# Reading an antibody interface with ribosomal protein bS18

The target was small ribosomal subunit protein bS18, from Bacteria candidate phyla: MPIKKKTNTKSSIRKPKRNTECYFTQTGTKPDYKEALVLRRFISDRGKIIPQKYSGLMSRHQRKLAQEVKKARYMGLIQYTDRHAI

The starting binder was an antibody Fv: VH: QVQLVQSGAEVKKPGASVKVSCKASGYTNKFDTIHWVRQAPGQGLEWMGYIFAKSGLSKYHQNFKDRVTMTRDTSISTAYMELSRLRSDDTAVYYCARGSPNPRKGNTLEYWGQGTTVTVSS VL: DIVMSQSPSSLSASVGDRVTITCKSSQSFYTERIGKDDLAWYQQKPGKSPKLLIYWASTKASGVPDRFSGSGSGTDFTLTISSLQPEDFATYYCQQHTTTVTFGQGTKLEIK

Computed backbone of the complex, before any changes:
């Protein structure tokens, strides 16, 4: 469980309106294995998909993210672990 | 000690094409991305796109998508960027850079080639 | 597309000075999950390739001197050089990655 939380969590965005925490809602996009570098934002230092309570994604996007990360790993676009030799 | 070594300077006329190579040496990873970034004289850095070294999956910035082709030859650890229909405002230094596959480093450009000067003049 | 705006565009300073460069993004993609932003800082000297200094907004890359530090989150980010050295005169770029890579326009740091 060792996620380091050393940073300020204060948001600078003024709120109002629809779900501004969900990356895919904000951008009008969906999780897509061909956008593997976007998907890596939601993968922890240990190589695991970040749980929804920490990702801020709406439920349908969290489920799709899981599917697309699995595809990306199978296609060799995202590594399974952080222990690959560099 | 990853190293990226690029091909030499090029002088081209408008309407021609240029193909710049980027050879990776040292340890490389099958999840590496190779990005291409250019810099016009006196200007900032402009991202053009990337290619996954192993799979060949690529993504281009919209400003270049109809003129740029990124390819690779895995047998010689070399990536290529070809820019067609050159104009005088394509005069720039073209860099390749390796994107780290390590989630701990984000989507950063840790290793850079030396740059390739492309001059487009009529 | 994200726009990354750096301030100032250029800056004159003396050896030993404390220098602060800012970078503002047009949108925030901060996530609570790890308390990090995928923002990097690069140093570029004339005729040379850029060099990575900072990633995840505040983490120094390997071999980067302690005088360099990064801070900020959300839309507002800062690179600080605590005691300027002769080799620090260069142009500095911030970079954020979302679906594409976006660089700030650069900040040129010159000798006063």
């Amino acid at each position: 469980m060792p996620i380091k939380k050393k940073t300020n969590t204060k948001s600078s965005i003024r709120k109002p309106k629809r779900n501004t925490e969900c990356y895919f809602t904000q951008t009008g996009t969906k999780p897509d294995y061909k956008e593997a570098l976007v998907l890596r934002r939601f993968i922890s230092d240990r190589g695991k998909i970040i749980p929804q309570k920490y990702s801020g994604l709406m439920s349908r996007h969290q489920r799709k993210l899981a599917q697309e990360v699995k595809k990306a790993r199978y296609m060799g676009l995202i590594q399974y672990t952080d222990r690959h030799a560099i | 000690q990853v190293q990226l070594v690029q091909s030499g300077a090029e002088v081209k006329k408008p309407g021609a094409s240029v193909k710049v190579s980027c050879k990776a040496s040292g340890y490389t990873n099958k999840f590496d991305t190779i990005h291409w970034v250019r810099q016009a004289p006196g200007q900032g850095l402009e991202w053009m796109g990337y290619i996954f070294a192993k799979s060949g999956l690529s993504k281009y910035h919209q400003n270049f998508k109809d003129r740029v082709t990124m390819t690779r030859d895995t047998s010689i650890s070399t990536a290529y960027m070809e820019l067609s229909r050159l104009r005088s405002d394509d005069t720039a230094v073209y860099y390749c850079a390796r994107g780290s596959p390590n989630p701990r480093k984000g989507n950063t450009l840790e290793y850079w080639g030396q740059g390739t000067t492309v001059t487009v003049s009529s | 597309d994200i726009v990354m705006s750096q301030s100032p565009s250029s800056l004159s300073a003396s050896v030993g000075d404390r220098v602060t460069i800012t970078c503002k993004s047009s949108q925030s993609f901060y996530t609570e999950r790890i308390g990090k932003d995928d923002l990097a800082w690069y140093q570029q000297k004339p005729g040379k390739s850029p060099k990575l200094l900072i990633y995840w907004a505040s983490t120094k890359a390997s071999g980067v001197p302690d005088r360099f530090s990064g801070s900020g989150s959300g839309t507002d980010f800062t690179l600080t050089i605590s005691s300027l050295q002769p080799e620090d005169f260069a142009t500095y770029y911030c970079q954020q990655h979302t679906t594409t890579v976006t660089f700030g326009q650069g900040t040129k740091l010159e000798i006063k």

The site combined hydrophobic target residues (Leu37, Val38, Ile50, Leu77) with charged ones (Glu35, Arg40, Arg41, Asp45). The heavy chain covered Leu37, Arg40 and the Gly76–Gln79 loop, while the light chain reached Val38, Arg41 and Ile50.

Binder residues are always labelled heavy or light, and unlabelled residues belong to the target. Numbering runs sequentially along each chain. All structures and outcomes here were computed, and none was measured at the bench.

## 1. Heavy P101G + light E32Y

Heavy Pro101 in CDR-H3 grazed target Arg40 and Gln79, while light Glu32 in CDR-L1 had no stable contact. The pair was predicted to be helpful and became the current lead.

Heavy Gly101 kept the same faint contacts, and light Tyr32 brushed Tyr54 and Ser55. These hardly explain the gain, and neither mutation can be credited alone.

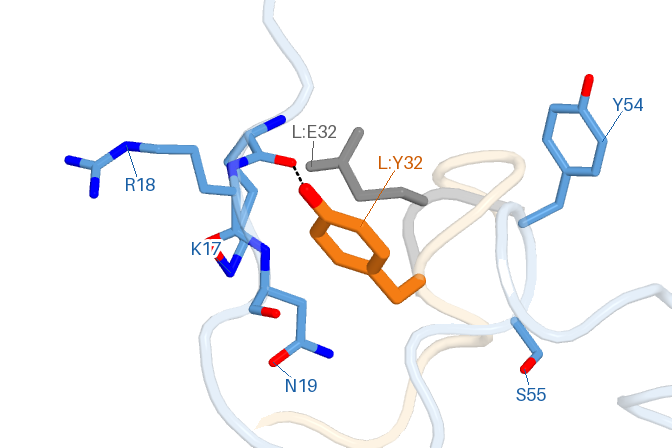
Light E32Y, with the old binder overlaid on the new pose, the old side chain gray, the new one orange, and target residues including Tyr54 and Ser55 blue. Here and below, any dashes link polar atoms that lie close in one sampled model; the text goes by what most predictions agree on, which may be fewer bonds.

## 2. Light Y32S + light R33F

Light Tyr32 skimmed target Tyr54 and Ser55, and light Arg33 rested against Tyr54. The candidate ranked lower and was dropped.

Light Phe33 packed against Ile50 and Tyr54, but light Ser32 found no lasting partner. Losing the tyrosine ring or the arginine's charge may have outweighed the added packing.

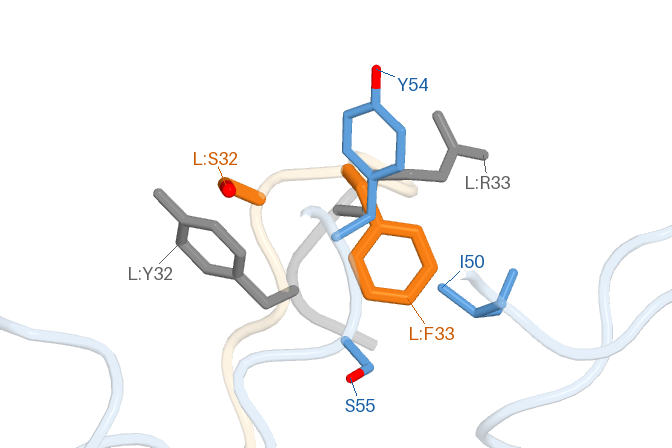
Light Y32S + light R33F near target Ile50, Tyr54 and Ser55, with the old binder overlaid on the new pose.

## 3. Heavy P103E + heavy R104P

In CDR-H3, heavy Pro103 lightly touched target Arg40 and Gln79, and heavy Arg104 lay against Asp45. A large predicted loss left the current lead unchanged.

Neither new residue held a contact. The pose shifted, and heavy Asn102, Gly106 and Asn107 lost hydrogen bonds to Arg40 or Leu37. Proline restricts backbone geometry, so moving it may have reshaped the loop.

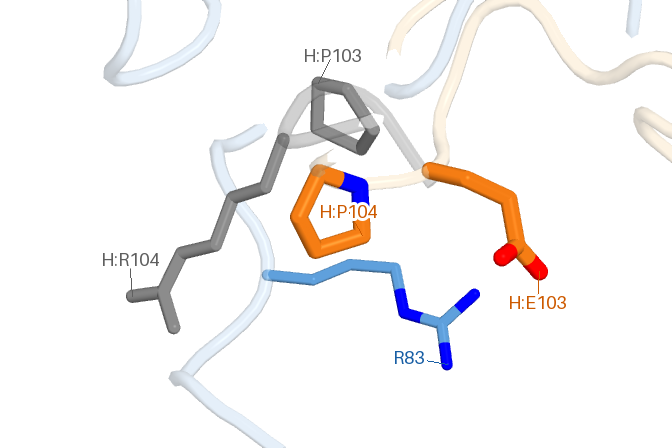
Heavy P103E + heavy R104P near target Arg83, with the old binder overlaid on the new pose.

## 4. Heavy K59Q + light T98S

Heavy Lys59 in CDR-H2 formed a salt bridge with target Glu35, while light Thr98 in CDR-L3 grazed Tyr23 and Val38. The predicted effect was negative, and neither mutation was kept.

Heavy Gln59 hydrogen-bonded to the Lys34 backbone instead, and light Ser98 retained the faint contacts. The lost charge pairing is the likelier cause, although it was not isolated.

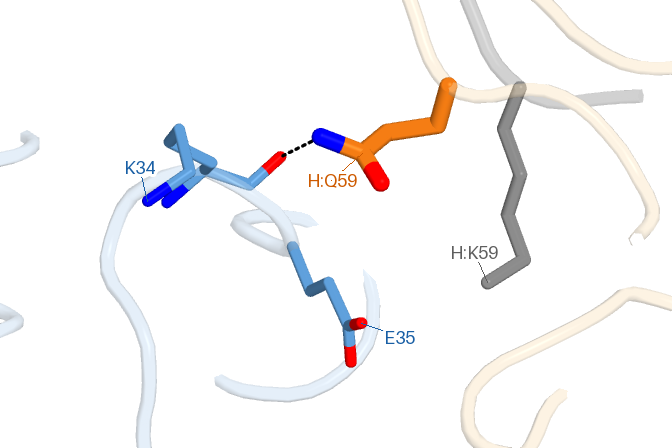
Heavy K59Q beside target Lys34 and Glu35.

## 5. Light Y30W + light T31E

Light Tyr30 and Thr31 in CDR-L1 both brushed target Arg41, with the tyrosine also reaching Tyr23. This pair was predicted to be harmful and was discarded.

Light Glu31 gained a salt bridge with Arg41, but light Trp30 no longer reached Tyr23, and heavy Asn102 lost its backbone hydrogen bond to Arg40. Those disturbances may have cost more than the bridge supplied.

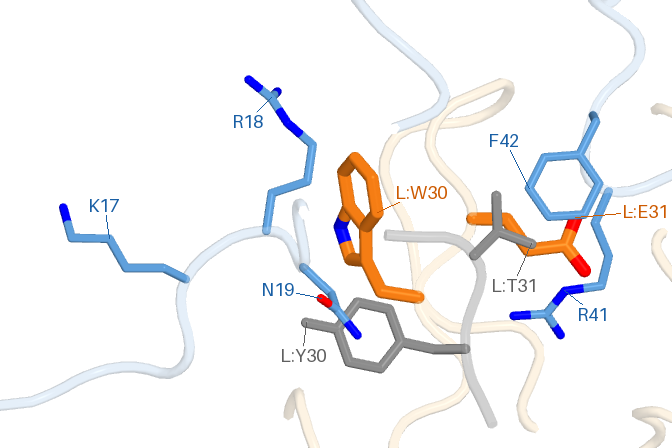
Light Y30W + light T31E with target residues including Arg41 and Phe42.

## 6. Heavy L57N + light R33L

Heavy Leu57 in CDR-H2 packed against target Lys34 and Leu77, and light Arg33 against Tyr54. The candidate ranked far lower and was set aside.

The binder could not be placed reliably, so its new contacts are unknown. A polar asparagine may suit the Leu77 surface poorly, but either mutation could have been responsible.

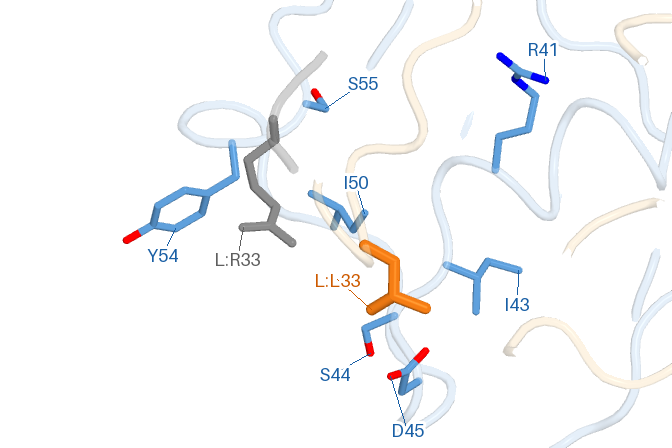
Light R33L, overlaid on the earlier design's pose, near target Ile50, Tyr54 and Ser55.

## 7. Heavy Y50M

Heavy Tyr50 in CDR-H2 sat against target Leu37. Replacing it brought a predicted loss, so tyrosine stayed.

Heavy Met50 still packed against Leu37, so the contacts do not explain the result. A rigid ring may support this surface better than a flexible chain.

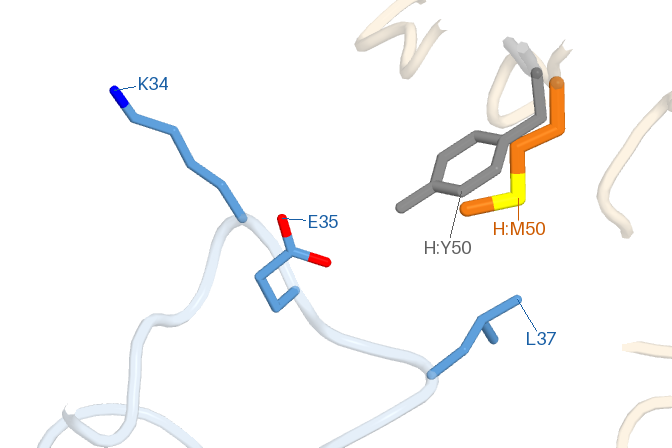
Heavy Y50M with target Lys34, Glu35 and Leu37.

## 8. Heavy F31D

Heavy Phe31 in CDR-H1 covered target Gly76, Leu77, Ile78 and Gln79. The predicted effect was strongly negative, and phenylalanine was retained.

Heavy Asp31 contacted only Gln79, through packing and a hydrogen bond. A small, charged side chain is costly to remove from water and probably could not replace a ring on this largely nonpolar loop.

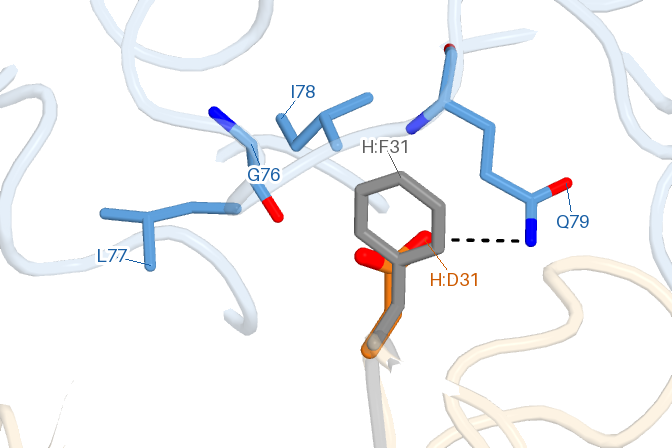
Heavy F31D beside target Gly76, Leu77, Ile78 and Gln79.

## 9. Light T99H

In the current lead, light Thr99 in CDR-L3 only skimmed target Glu35 and Val38. The candidate ranked higher and took over as the current lead.

Light His99 hydrogen-bonded to Tyr23 and packed against Tyr23, Thr29, Glu35 and Val38. Its larger, polar ring apparently filled underused space on a surface of mixed polarity.

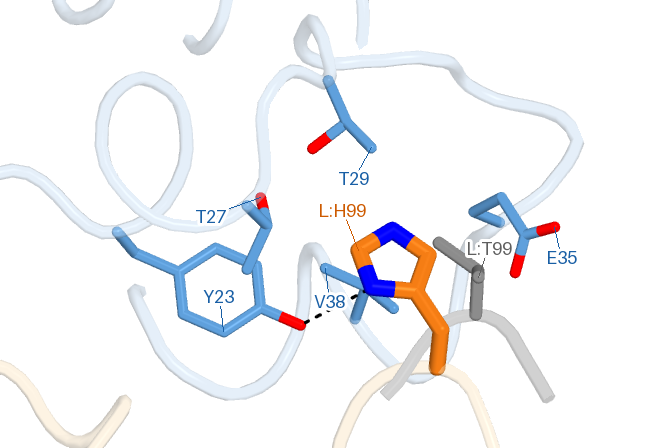
Light T99H among target Tyr23, Thr27, Thr29, Glu35 and Val38.

## 10. Heavy F31D + light R33P

Heavy Phe31 still covered the target's Gly76–Gln79 loop, whereas light Arg33 now had no stable contact. The combination was predicted to be very harmful and went no further.

Light Pro33 packed against Phe42, Ile50 and Ser55, but heavy Asp31 merely grazed Arg40 and Gly76, and CDR-H3 lost contacts. Given candidate 8, removing the phenylalanine probably accounted for much of the loss.

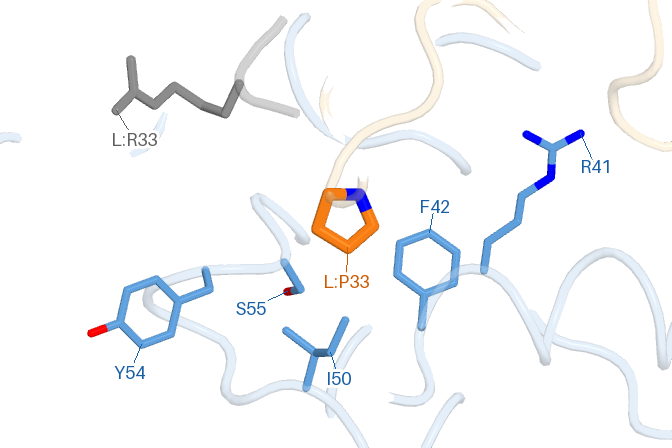
Light R33P near target Phe42, Ile50 and Ser55, with the old binder overlaid on the new pose.

## 11. Heavy S55A + heavy G99M

Heavy Ser55 in CDR-H2 brushed target Met75 and Leu77, and heavy Gly99 in CDR-H3 had no regular partner. A predicted gain made this candidate the current lead.

Heavy Met99 packed against Leu37, while heavy Phe52 and Asn107 stopped doing so. Heavy Ala55 lightly touched Met75, Gly76 and Leu77. Both mutations put nonpolar side chains by hydrophobic surfaces, so either may have contributed.

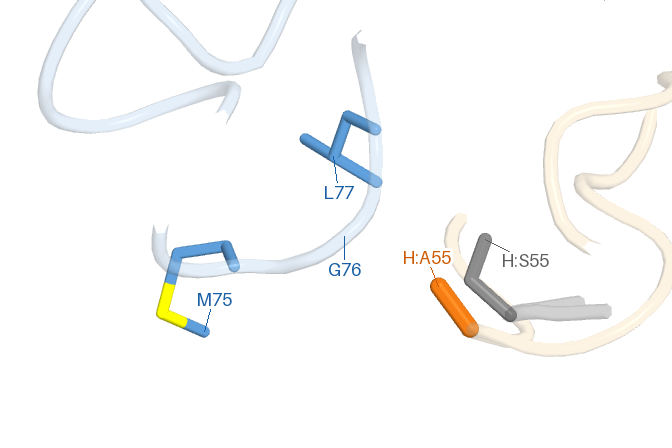
Heavy S55A beside target Met75, Gly76 and Leu77.

## 12. Heavy N107D + light R33P

Heavy Asn107 in CDR-H3 hydrogen-bonded to target Arg40 and the Leu37 backbone, while light Arg33 grazed Lys53, Tyr54 and Gly56. The pair was predicted to be harmless but offered no clear gain, so the current lead stood.

Heavy Asp107 formed salt bridges with Arg40 and Arg41, and light Pro33 met Ile50. Leu37, however, lost both that backbone bond and its packing with heavy Met99. The changes may have cancelled.

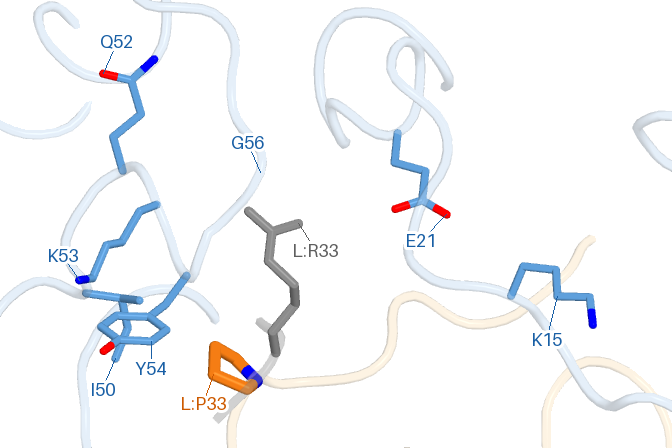
Light R33P with target residues including Ile50, Lys53, Tyr54 and Gly56.

## 13. Light D38Y

Light Asp38 in CDR-L1 made no persistent target contact. Its mutation produced a large predicted loss and was not kept.

Light Tyr38 packed against Arg41 and hydrogen-bonded to its backbone, but the pose shifted and light His97 lost its packing with Leu37. The bulky ring may have made room by displacing the binder.

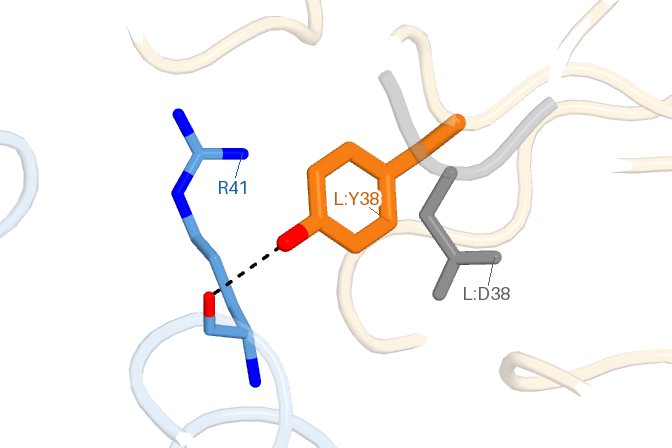
Light D38Y beside target Arg41.

## 14. Heavy S100P + heavy N102S

Heavy Ser100 and Asn102 in CDR-H3 both made backbone hydrogen bonds to target Arg40. The candidate ranked about level with the current lead and did not replace it.

Both bonds survived, plausibly because they relied on main-chain atoms. Heavy Ser102 added a backbone bond to Gln79, while heavy Arg104 lost its packing with Asp45.

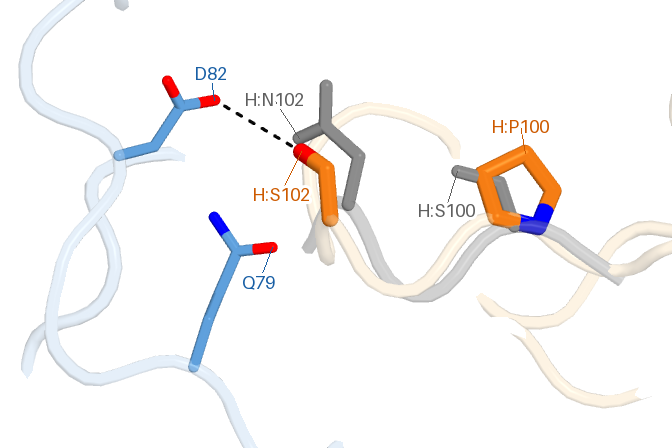
Heavy S100P + heavy N102S near target Gln79 and Asp82.

## 15. Heavy R104Y + light T98F

Heavy Arg104 lay against target Asp45 and formed a salt bridge with Asp82, while light Thr98 packed against Tyr23. The predicted effect was roughly neutral, leaving the current lead in place.

Heavy Tyr104 contacted Asp45 and His84. Light Phe98 packed against Tyr23 and Thr27 and made a backbone hydrogen bond to Tyr23. The added contacts may have offset the lost bridge.

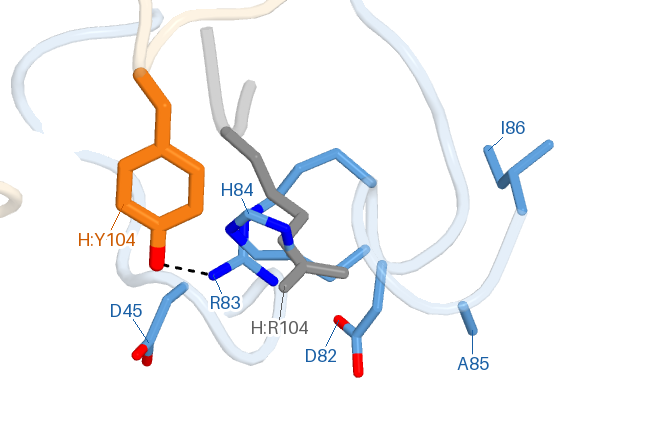
Heavy R104Y with target residues including Asp45, Asp82 and His84.

## 16. Heavy L57F + light D38Y

Heavy Leu57 rested on target Lys34 and Leu77, and light Asp38 still lacked a stable contact. This candidate ranked lower and was dropped.

Heavy Phe57 kept the same partners, and light Tyr38 again pressed against Arg41. Candidate 13 points to the tyrosine as the likely liability, though the contacts do not clearly explain the milder loss here.

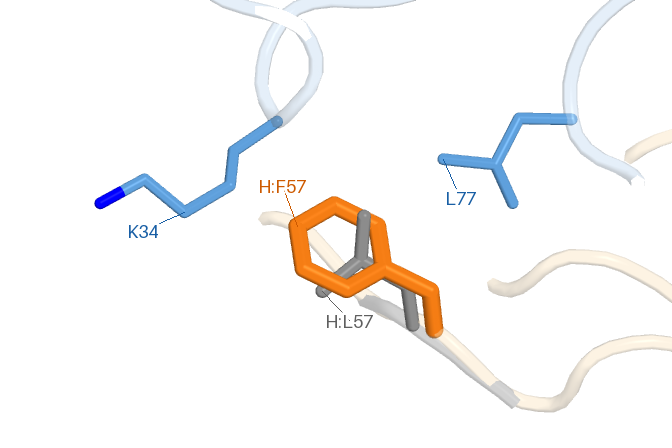
Heavy L57F beside target Lys34 and Leu77.

## The resulting design

Candidate 11 was the best overall, carrying heavy S55A + G99M + P101G and light E32Y + T99H: VH: QVQLVQSGAEVKKPGASVKVSCKASGYTNKFDTIHWVRQAPGQGLEWMGYIFAKAGLSKYHQNFKDRVTMTRDTSISTAYMELSRLRSDDTAVYYCARMSGNPRKGNTLEYWGQGTTVTVSS VL: DIVMSQSPSSLSASVGDRVTITCKSSQSFYTYRIGKDDLAWYQQKPGKSPKLLIYWASTKASGVPDRFSGSGSGTDFTLTISSLQPEDFATYYCQQHTHTVTFGQGTKLEIK

It ranked far higher than the starting design, and its interface was predicted with moderate confidence.

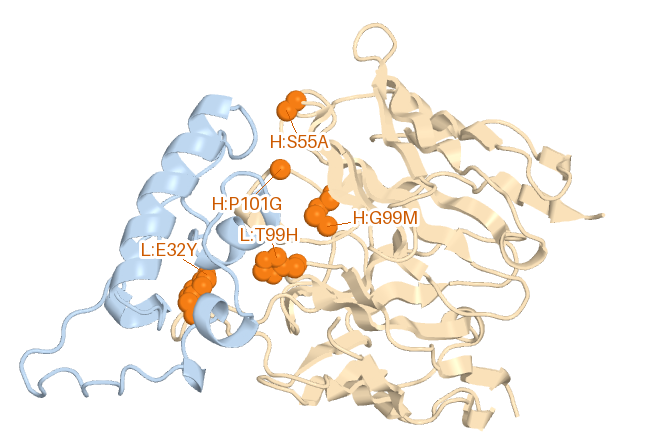
The whole final complex, with the target pale blue, the binder pale orange and side chains that differ from the start as orange spheres.

## What this target wants from a binder

The predictions favored aromatic rings at heavy 31, over the target's Gly76–Gln79 loop, and at heavy 50, against Leu37, along with histidine at light 99 beside Tyr23. Single mutations supported each preference.

Paired mutations gave less direct support for methionine at heavy 99 on Leu37, a hydrophobic residue at heavy 57 on Leu77, and lysine at heavy 59 opposite Glu35. The same caution applies to light Tyr32, which ended up against Arg41 and Ile50. Backbone hydrogen bonds held Arg40 through CDR-H3 and Arg41 through light Phe29 and His97.

The predictions argued against aspartate at heavy 31, tyrosine at light 38, and heavy P103E + R104P. Overall, they favored filling space around the existing pose, while a new salt bridge or hydrogen bond often brought no gain when established contacts were lost.